Student: What surface of the target does this binder cover?

Tutor: A mostly helical face of a DUF7674 domain-containing protein from Bacteroidota, where hydrophobic side chains lie among charged ones. The 68-residue minibinder lays two helices across it.

Student: Here is the target sequence: MKQLKTWDNYDRSPNSVENSLIMSDLSEEMAKWVEEGDEIDARRLMDTIERYFHEGDLPLTSIIYTDFLVTIMEAKRETRELIKTMMGSETKKNYFKLFNFYRESDS

And the starting binder: SMSERRKRALESIIAFLEEQRDQLKEYMEESGGEGSPRLRRMLDQIEELIEVLKEIIEKYEEEAARRQ

A model of the two together, with the target as the first chain:
């Protein structure tokens, strides 16, 4: 019952960590596709992520998709820049917001 | 090869997502049979992602079949 209640209170709870890890793994895999020269599947996945962000106030999974974006920031420069060209407007807004957040935290 | 590695990686991710989907469905059933609108949206999003990844695997399986 404890883990099941997490689905109602996952906002910033530690119990959402498993879902966050899978989104990081998916992002790493997508980055590998791009490094290997296969942009079609990466674009399809990025289109799916963009639709998700367009739904606005996404209460349950928005933190999970944040980990997807953070993993892109950690990709090799050439790969990261290519993936950024696949981002829709909402994905790009969220990516830039996170990028500025981390840049300010380092300063 | 490369398609086989990608397929195996996606199968692992899908297996985990299906486990999360099943746990969510079980939670919704225990909570009175109908989940909140938030839980339904989350379930729909998990199922959509699983579908997208399975379609990508089907593409790799078709490519492998053509080579044989």
């Amino acid at each position: 019952m404890k883990q099941l209640k997490t689905w109602d209170n996952y906002d910033r709870s530690p119990n959402s960590v498993e879902n966050s890890l899978i989104m990081s793994d998916l992002s790493e895999e997508m980055a590998k596709w791009v490094e290997e020269g296969d942009e079609i599947d990466a674009r399809r996945l990025m289109d799916t992520i963009e639709r998700y962000f367009h739904e606005g106030d996404l209460p349950l999974t928005s933190i999970i998709y944040t980990d997807f974006l953070v993993t892109i920031m950690e990709a090799k420069r050439e790969t990261r820049e290519l993936i950024k060209t696949m981002m829709g407007s909402e994905t790009k807004k969220n990516y830039f917001k996170l990028f500025n957040f981390y840049r300010e935290s380092d300063s | 090869s490369m398609s086989e590695r990608r397929k195996r990686a996606l199968e692992s991710i899908i297996a985990f997502l299906e486990e999360q989907r099943d746990q969510l469905k079980e939670y919704m059933e225990e909570s009175g049979g109908e989940g909140s609108p938030r839980l339904r949206r989350m379930l729909d999003q998990i199922e959509e992602l699983i579908e997208v990844l399975k379609e990508i695997i089907e593409k790799y399986e078709e490519e492998a079949a053509r080579r044989q």

How are swaps in the binder assessed?

Tutor: The structures, and every verdict on whether binding rises, falls or stays level, come from computation rather than measurement. Each trial is compared with the current lead, the best design so far.

Student: Judge the L17V variant: does binding drop?

Tutor: Yes, predicted binding drops sharply. Leu17, in the binder's first helix, rests against target Ile22; with valine, no reliable bound arrangement emerges. The shorter, branched side chain may lose reach or suit the helix less well.

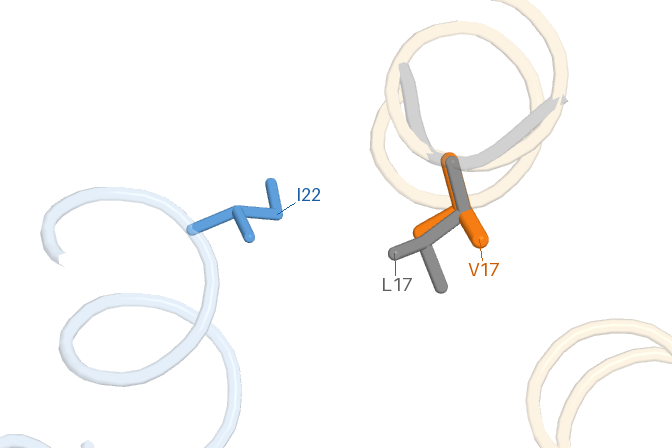
L17V overlaid on the earlier pose near target Ile22, with the old side chain gray, the new one orange and the target's residues blue. Only one of the repeated predictions is pictured each time, with dashes for its possible hydrogen bonds; the text goes by what most predictions agree on, which may be fewer bonds.

Student: Is R5N+V52D worse at binding than the current lead?

Tutor: Yes, it is predicted to be far worse. Binder Arg5 forms salt bridges with target Glu29 and Glu36, while Val52, in the second helix, touches target Arg44. The variant cannot be placed with confidence. Losing a positive charge or replacing a hydrophobic contact with an acid could each be responsible.

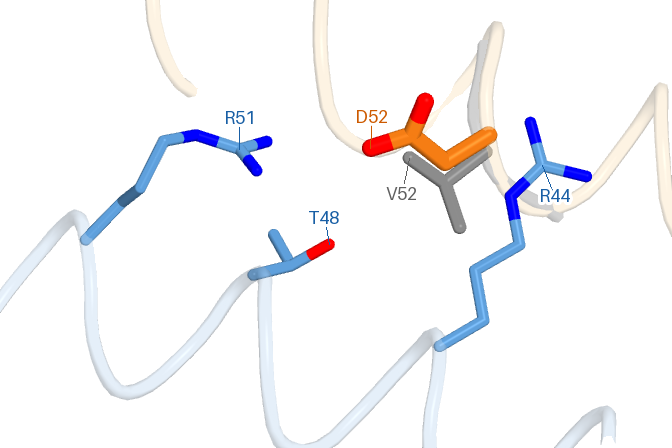
V52D overlaid on the earlier pose, with target Arg44, Thr48 and Arg51.

Student: Tell me whether Q20S affects binding.

Tutor: It seems to: modelled binding improves. Gln20, in the first helix, only grazes target Glu18 and Asn19, whereas serine hydrogen-bonds to Asn19. A short polar group apparently fits better, although binder Ile13 loses contact with target Ile22. This becomes the current lead.

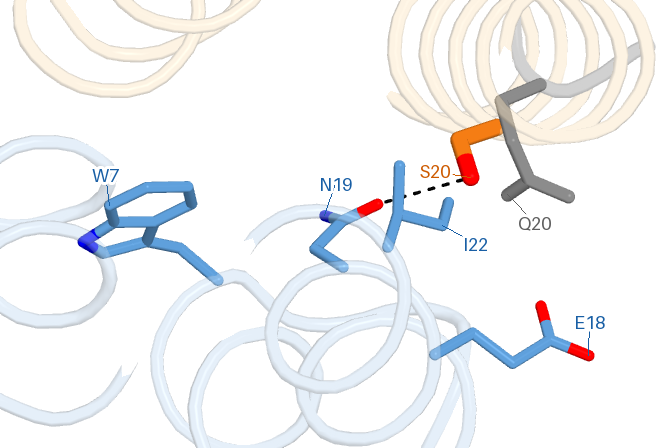
Q20S with target Trp7, Glu18, Asn19 and Ile22.

Student: Does binding drop with R6A+Y27H?

Tutor: Yes, steeply, in the prediction. On the first helix, Arg6 lies against target Trp33 and pairs with Glu36 and Asp38, while binder Tyr27 meets target Thr6 and Trp7. The variant has no dependable pose. Alanine cannot make those salt bridges, but this trial doesn't separate the swaps.

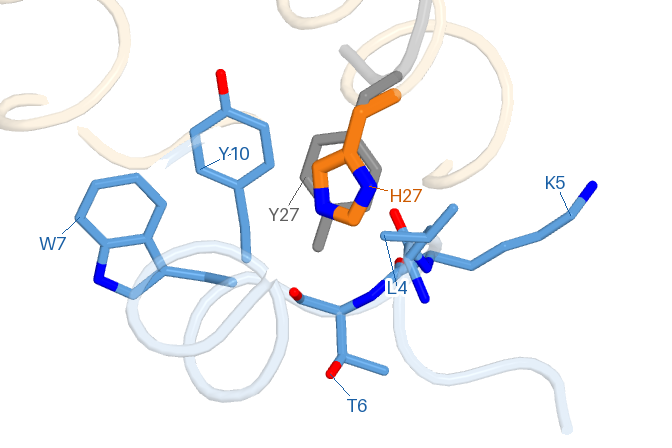
Y27H overlaid on the earlier pose, near target Thr6, Trp7 and Tyr10.

Student: Is L10M worse than the current lead?

Tutor: Yes, its computed binding is much worse. Leu10, in the first helix, sits against target Trp33, and methionine leaves the binder's placement uncertain. Both are hydrophobic, so leucine's shape may be what matters.

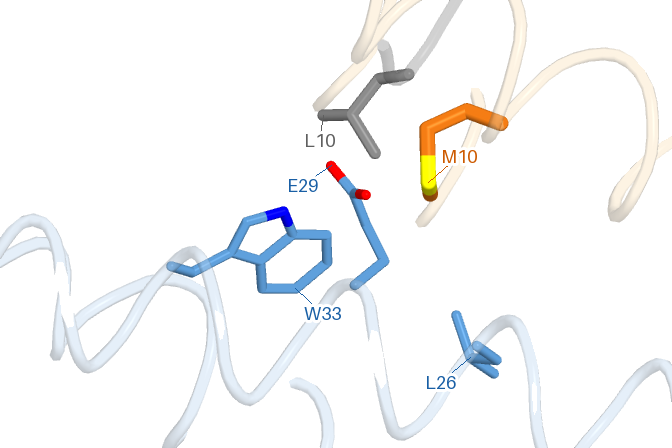
L10M with target Leu26, Glu29 and Trp33.

Student: Tell me whether E55L+K59N changes binding.

Tutor: It seems to: predicted binding weakens. On the second helix, Glu55 pairs with target Arg44, and Lys59 with target Asp41. Leucine finds no lasting contact, and asparagine only brushes those two residues. The lost salt bridges are a likely cause, though their separate shares are unknown.

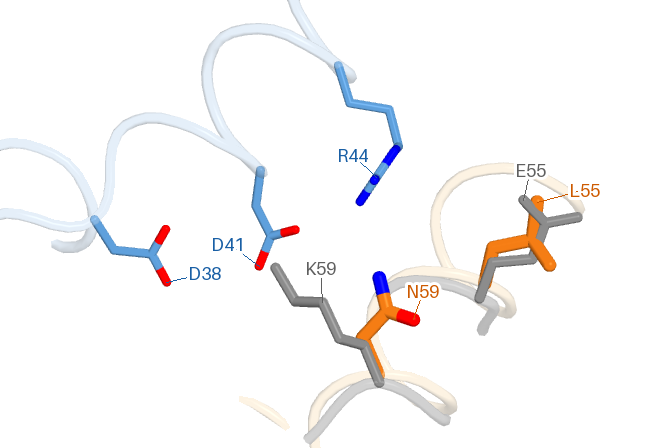
E55L+K59N with target Asp38, Asp41 and Arg44.

Student: Judge Q23F+Q45M: does binding fall?

Tutor: Yes, it is expected to fall a long way. Gln23, in the first helix, hydrogen-bonds to target Asn15, and Gln45, in the second, lies against target Tyr52 and Leu60. Both swaps remove polar groups, but without a trustworthy pose for the variant, the contacts can't tell us which hurts.

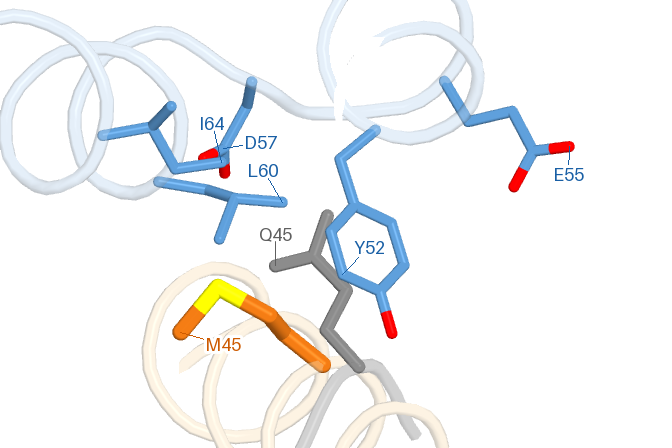
Q45M with target Tyr52, Leu60 and Ile64.

Student: Is Y60A worse at binding?

Tutor: Yes, far worse by prediction. Tyr60, late in the second helix, hydrogen-bonds to target Asp41. Alanine's side chain cannot do that, which may be why no convincing complex emerges.

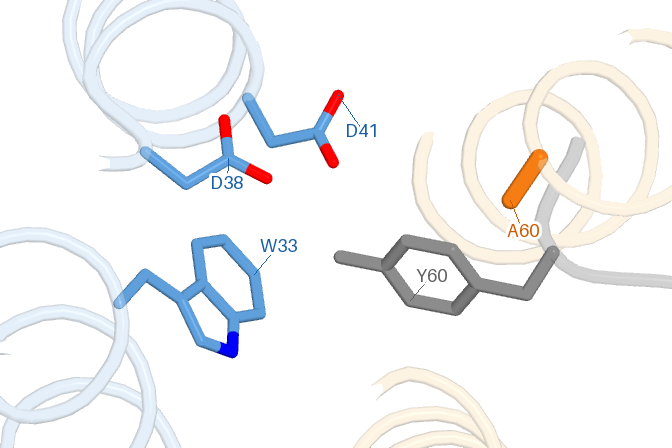
Y60A overlaid on the earlier pose, with target Trp33, Asp38 and Asp41.

Student: Does Q45F affect binding?

Tutor: It seems to: computed binding improves. Like glutamine, phenylalanine contacts target Tyr52 and Leu60, but it also reaches Met23, Ile49 and Ile64. The ring probably fills this hydrophobic pocket well enough to outweigh a lost backbone hydrogen bond with Tyr52. Q45F joins Q20S in the current lead.

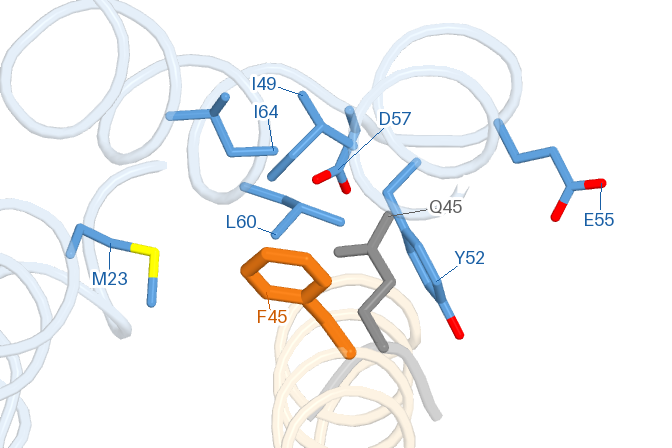
Q45F with target Met23, Ile49, Tyr52, Leu60 and Ile64.

Student: Judge R41T+Y60H: does binding drop?

Tutor: No, it is predicted to climb. On the second helix, Thr41 still touches target Asp57 but gives up arginine's salt bridge, and binder His60 preserves the hydrogen bond to target Asp41. These contacts don't explain the gain, and neither swap can be credited alone. Both are carried forward.

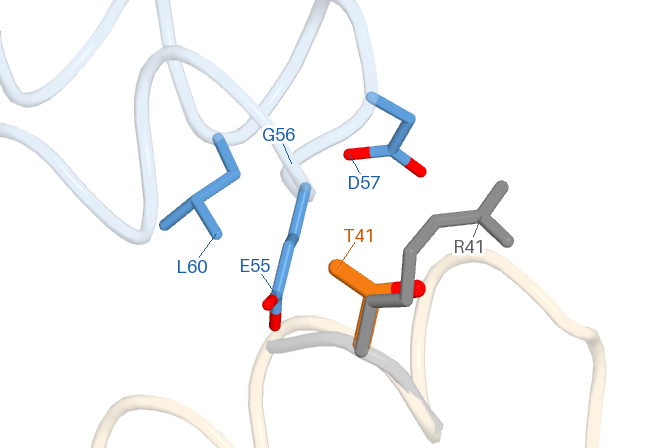
R41T with target Glu55, Gly56, Asp57 and Leu60.

Student: Is R6S+Y27H worse than the current lead?

Tutor: Yes, much worse in the model. Binder Ser6 only skims target Glu29, giving up arginine's contacts with Trp33, Glu36 and Asp38. Binder Tyr27 leans on target Pro14 in the current lead, whereas histidine has no steady partner. Either loss could contribute.

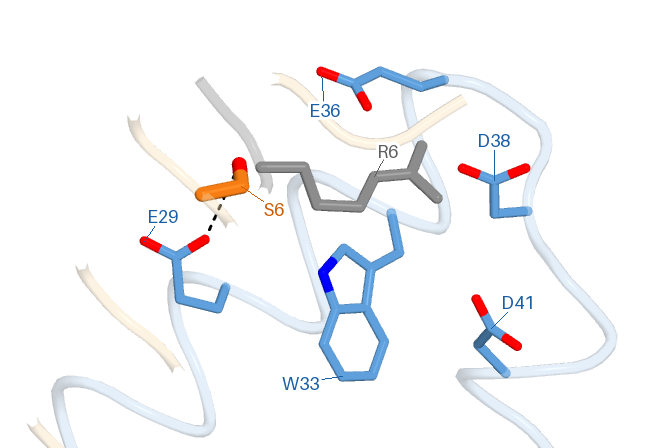
R6S, from the paired swap, with target Glu29, Trp33, Glu36 and Asp38.

Student: Tell me whether R6S alone affects binding.

Tutor: It seems to: predicted binding weakens greatly. Serine hydrogen-bonds to target Glu29, apparently a poor substitute for a long, positive side chain that covers Trp33 and reaches the acids beside it. This swap is enough to do serious damage; the effect of Y27H alone stays unknown.

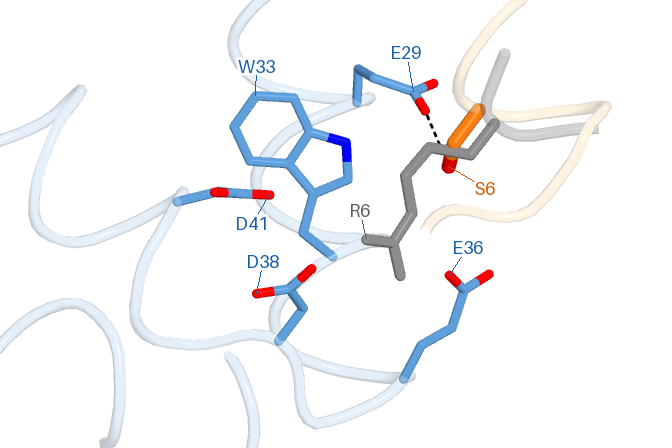
R6S alone, with target Glu29, Trp33, Glu36 and Asp38.

Student: Does binding drop with H60F?

Tutor: Yes, modelled binding drops. Histidine's hydrogen bond to target Asp41 disappears, and phenylalanine makes no lasting contact. Since tyrosine and histidine serve here while alanine and phenylalanine lose ground, the position seems to need a hydrogen-bond donor, and a ring alone falls short.

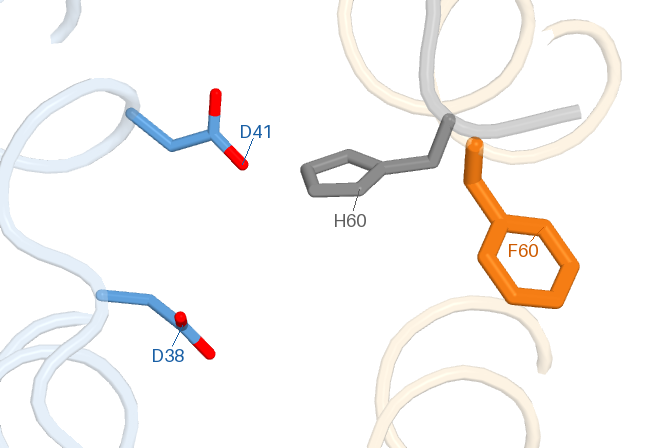
H60F with target Asp38 and Asp41.

Student: Is E19D worse at binding?

Tutor: No, it is predicted to be about equivalent. Glu19, in the first helix, has no regular partner. Aspartate sits near the like charge of target Glu18, but binder Gln23 gains a hydrogen bond to that residue, perhaps offsetting the repulsion. The swap isn't kept.

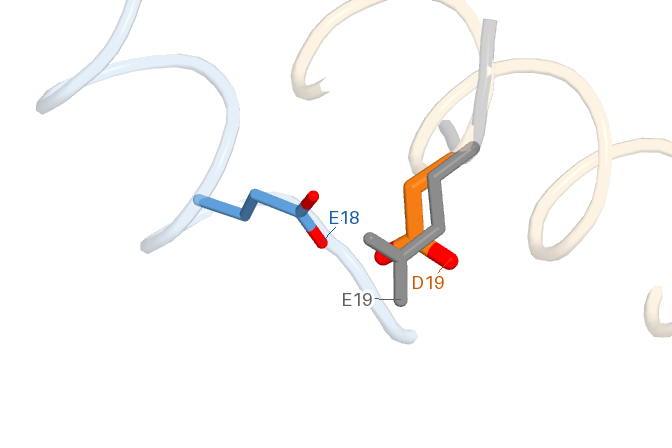
E19D with target Glu18.

Student: Tell me whether A9S affects binding.

Tutor: It doesn't appear to, in the prediction. Ala9, in the first helix, touches target Glu29, and serine hydrogen-bonds to it. The new bond may only repay the cost of taking water off the hydroxyl. Alanine stays.

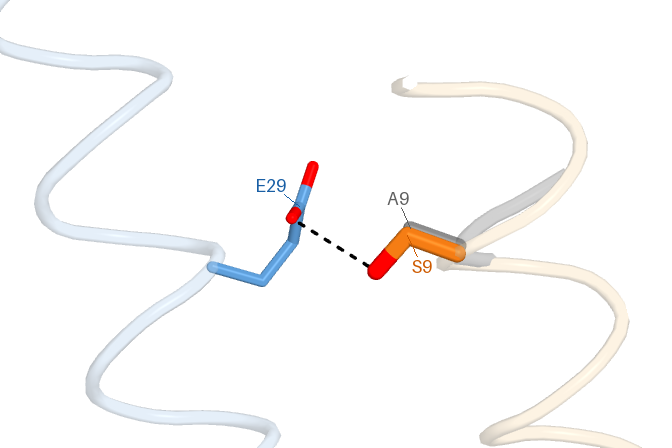
A9S with target Glu29.

Student: Judge S36D+V52L: does binding drop?

Tutor: No, computed binding holds steady. Ser36, in the binder's loop, has no stable contact, and aspartate scarcely reaches target Asn9. Binder Leu52 retains valine's contact with target Arg44 and adds Leu45. There seems to be room for a larger hydrophobic group, but the pair isn't adopted.

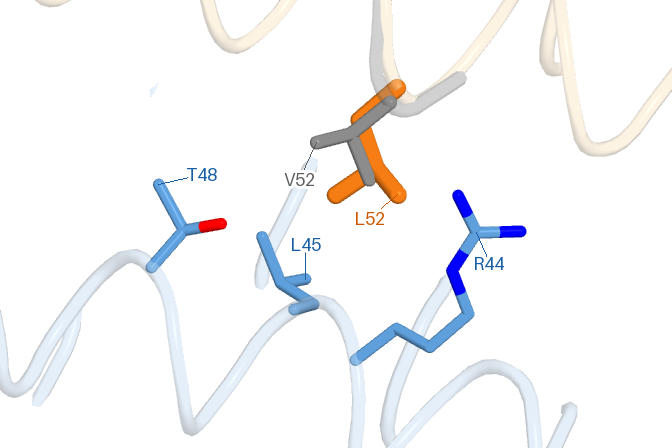
V52L with target Arg44, Leu45 and Thr48.

Student: Is L39N worse than the current lead?

Tutor: No, expected binding is about the same. Neither side chain at this second-helix position holds a contact with the target, which probably explains the tolerance. The current lead is unchanged.

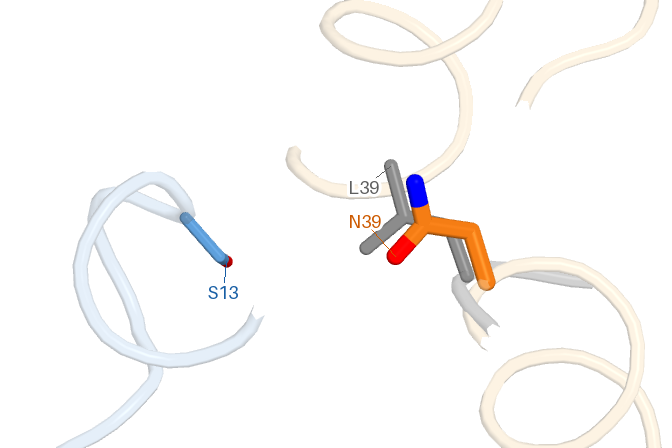
L39N with target Ser13.

Student: Which design comes out best overall?

Tutor: The one carrying Q20S+R41T+Q45F+Y60H. It is predicted to bind far better than the starting design, with a confidently modelled interface.

Its sequence is: SMSERRKRALESIIAFLEESRDQLKEYMEESGGEGSPRLRTMLDFIEELIEVLKEIIEKHEEEAARRQ

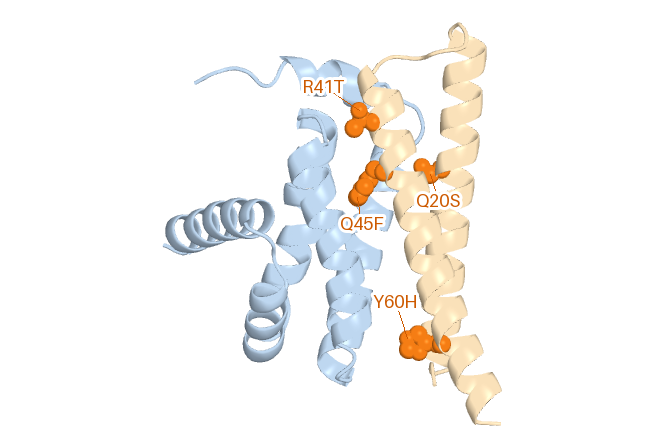
The whole final complex, with the target pale blue, the binder pale orange and the side chains that differ from the start as orange spheres.

Student: So what does this target want from a binder?

Tutor: The predictions favor a well-fitted hydrophobic center. That means an aromatic ring at binder position 45, among target Met23, Ile49, Tyr52, Leu60 and Ile64, and leucines at binder positions 10 and 17, against target Trp33 and Ile22 respectively.

Around that center, they favor matched polar groups. Binder Arg6 pairs with target Glu36 and Asp38, a small serine at position 20 bonds to target Asn19, and histidine or tyrosine at position 60 bonds to target Asp41. The salt bridges from binder Arg5, Glu55 and Lys59 also look worth keeping, though that evidence comes from paired swaps.

Binder positions 9, 19, 36, 39 and 52 tolerate some change without a predicted gain. What the predictions advise against is reshaping Leu10 or Leu17, trading Arg6 for a small neutral residue, or leaving position 60 without a hydrogen-bond donor.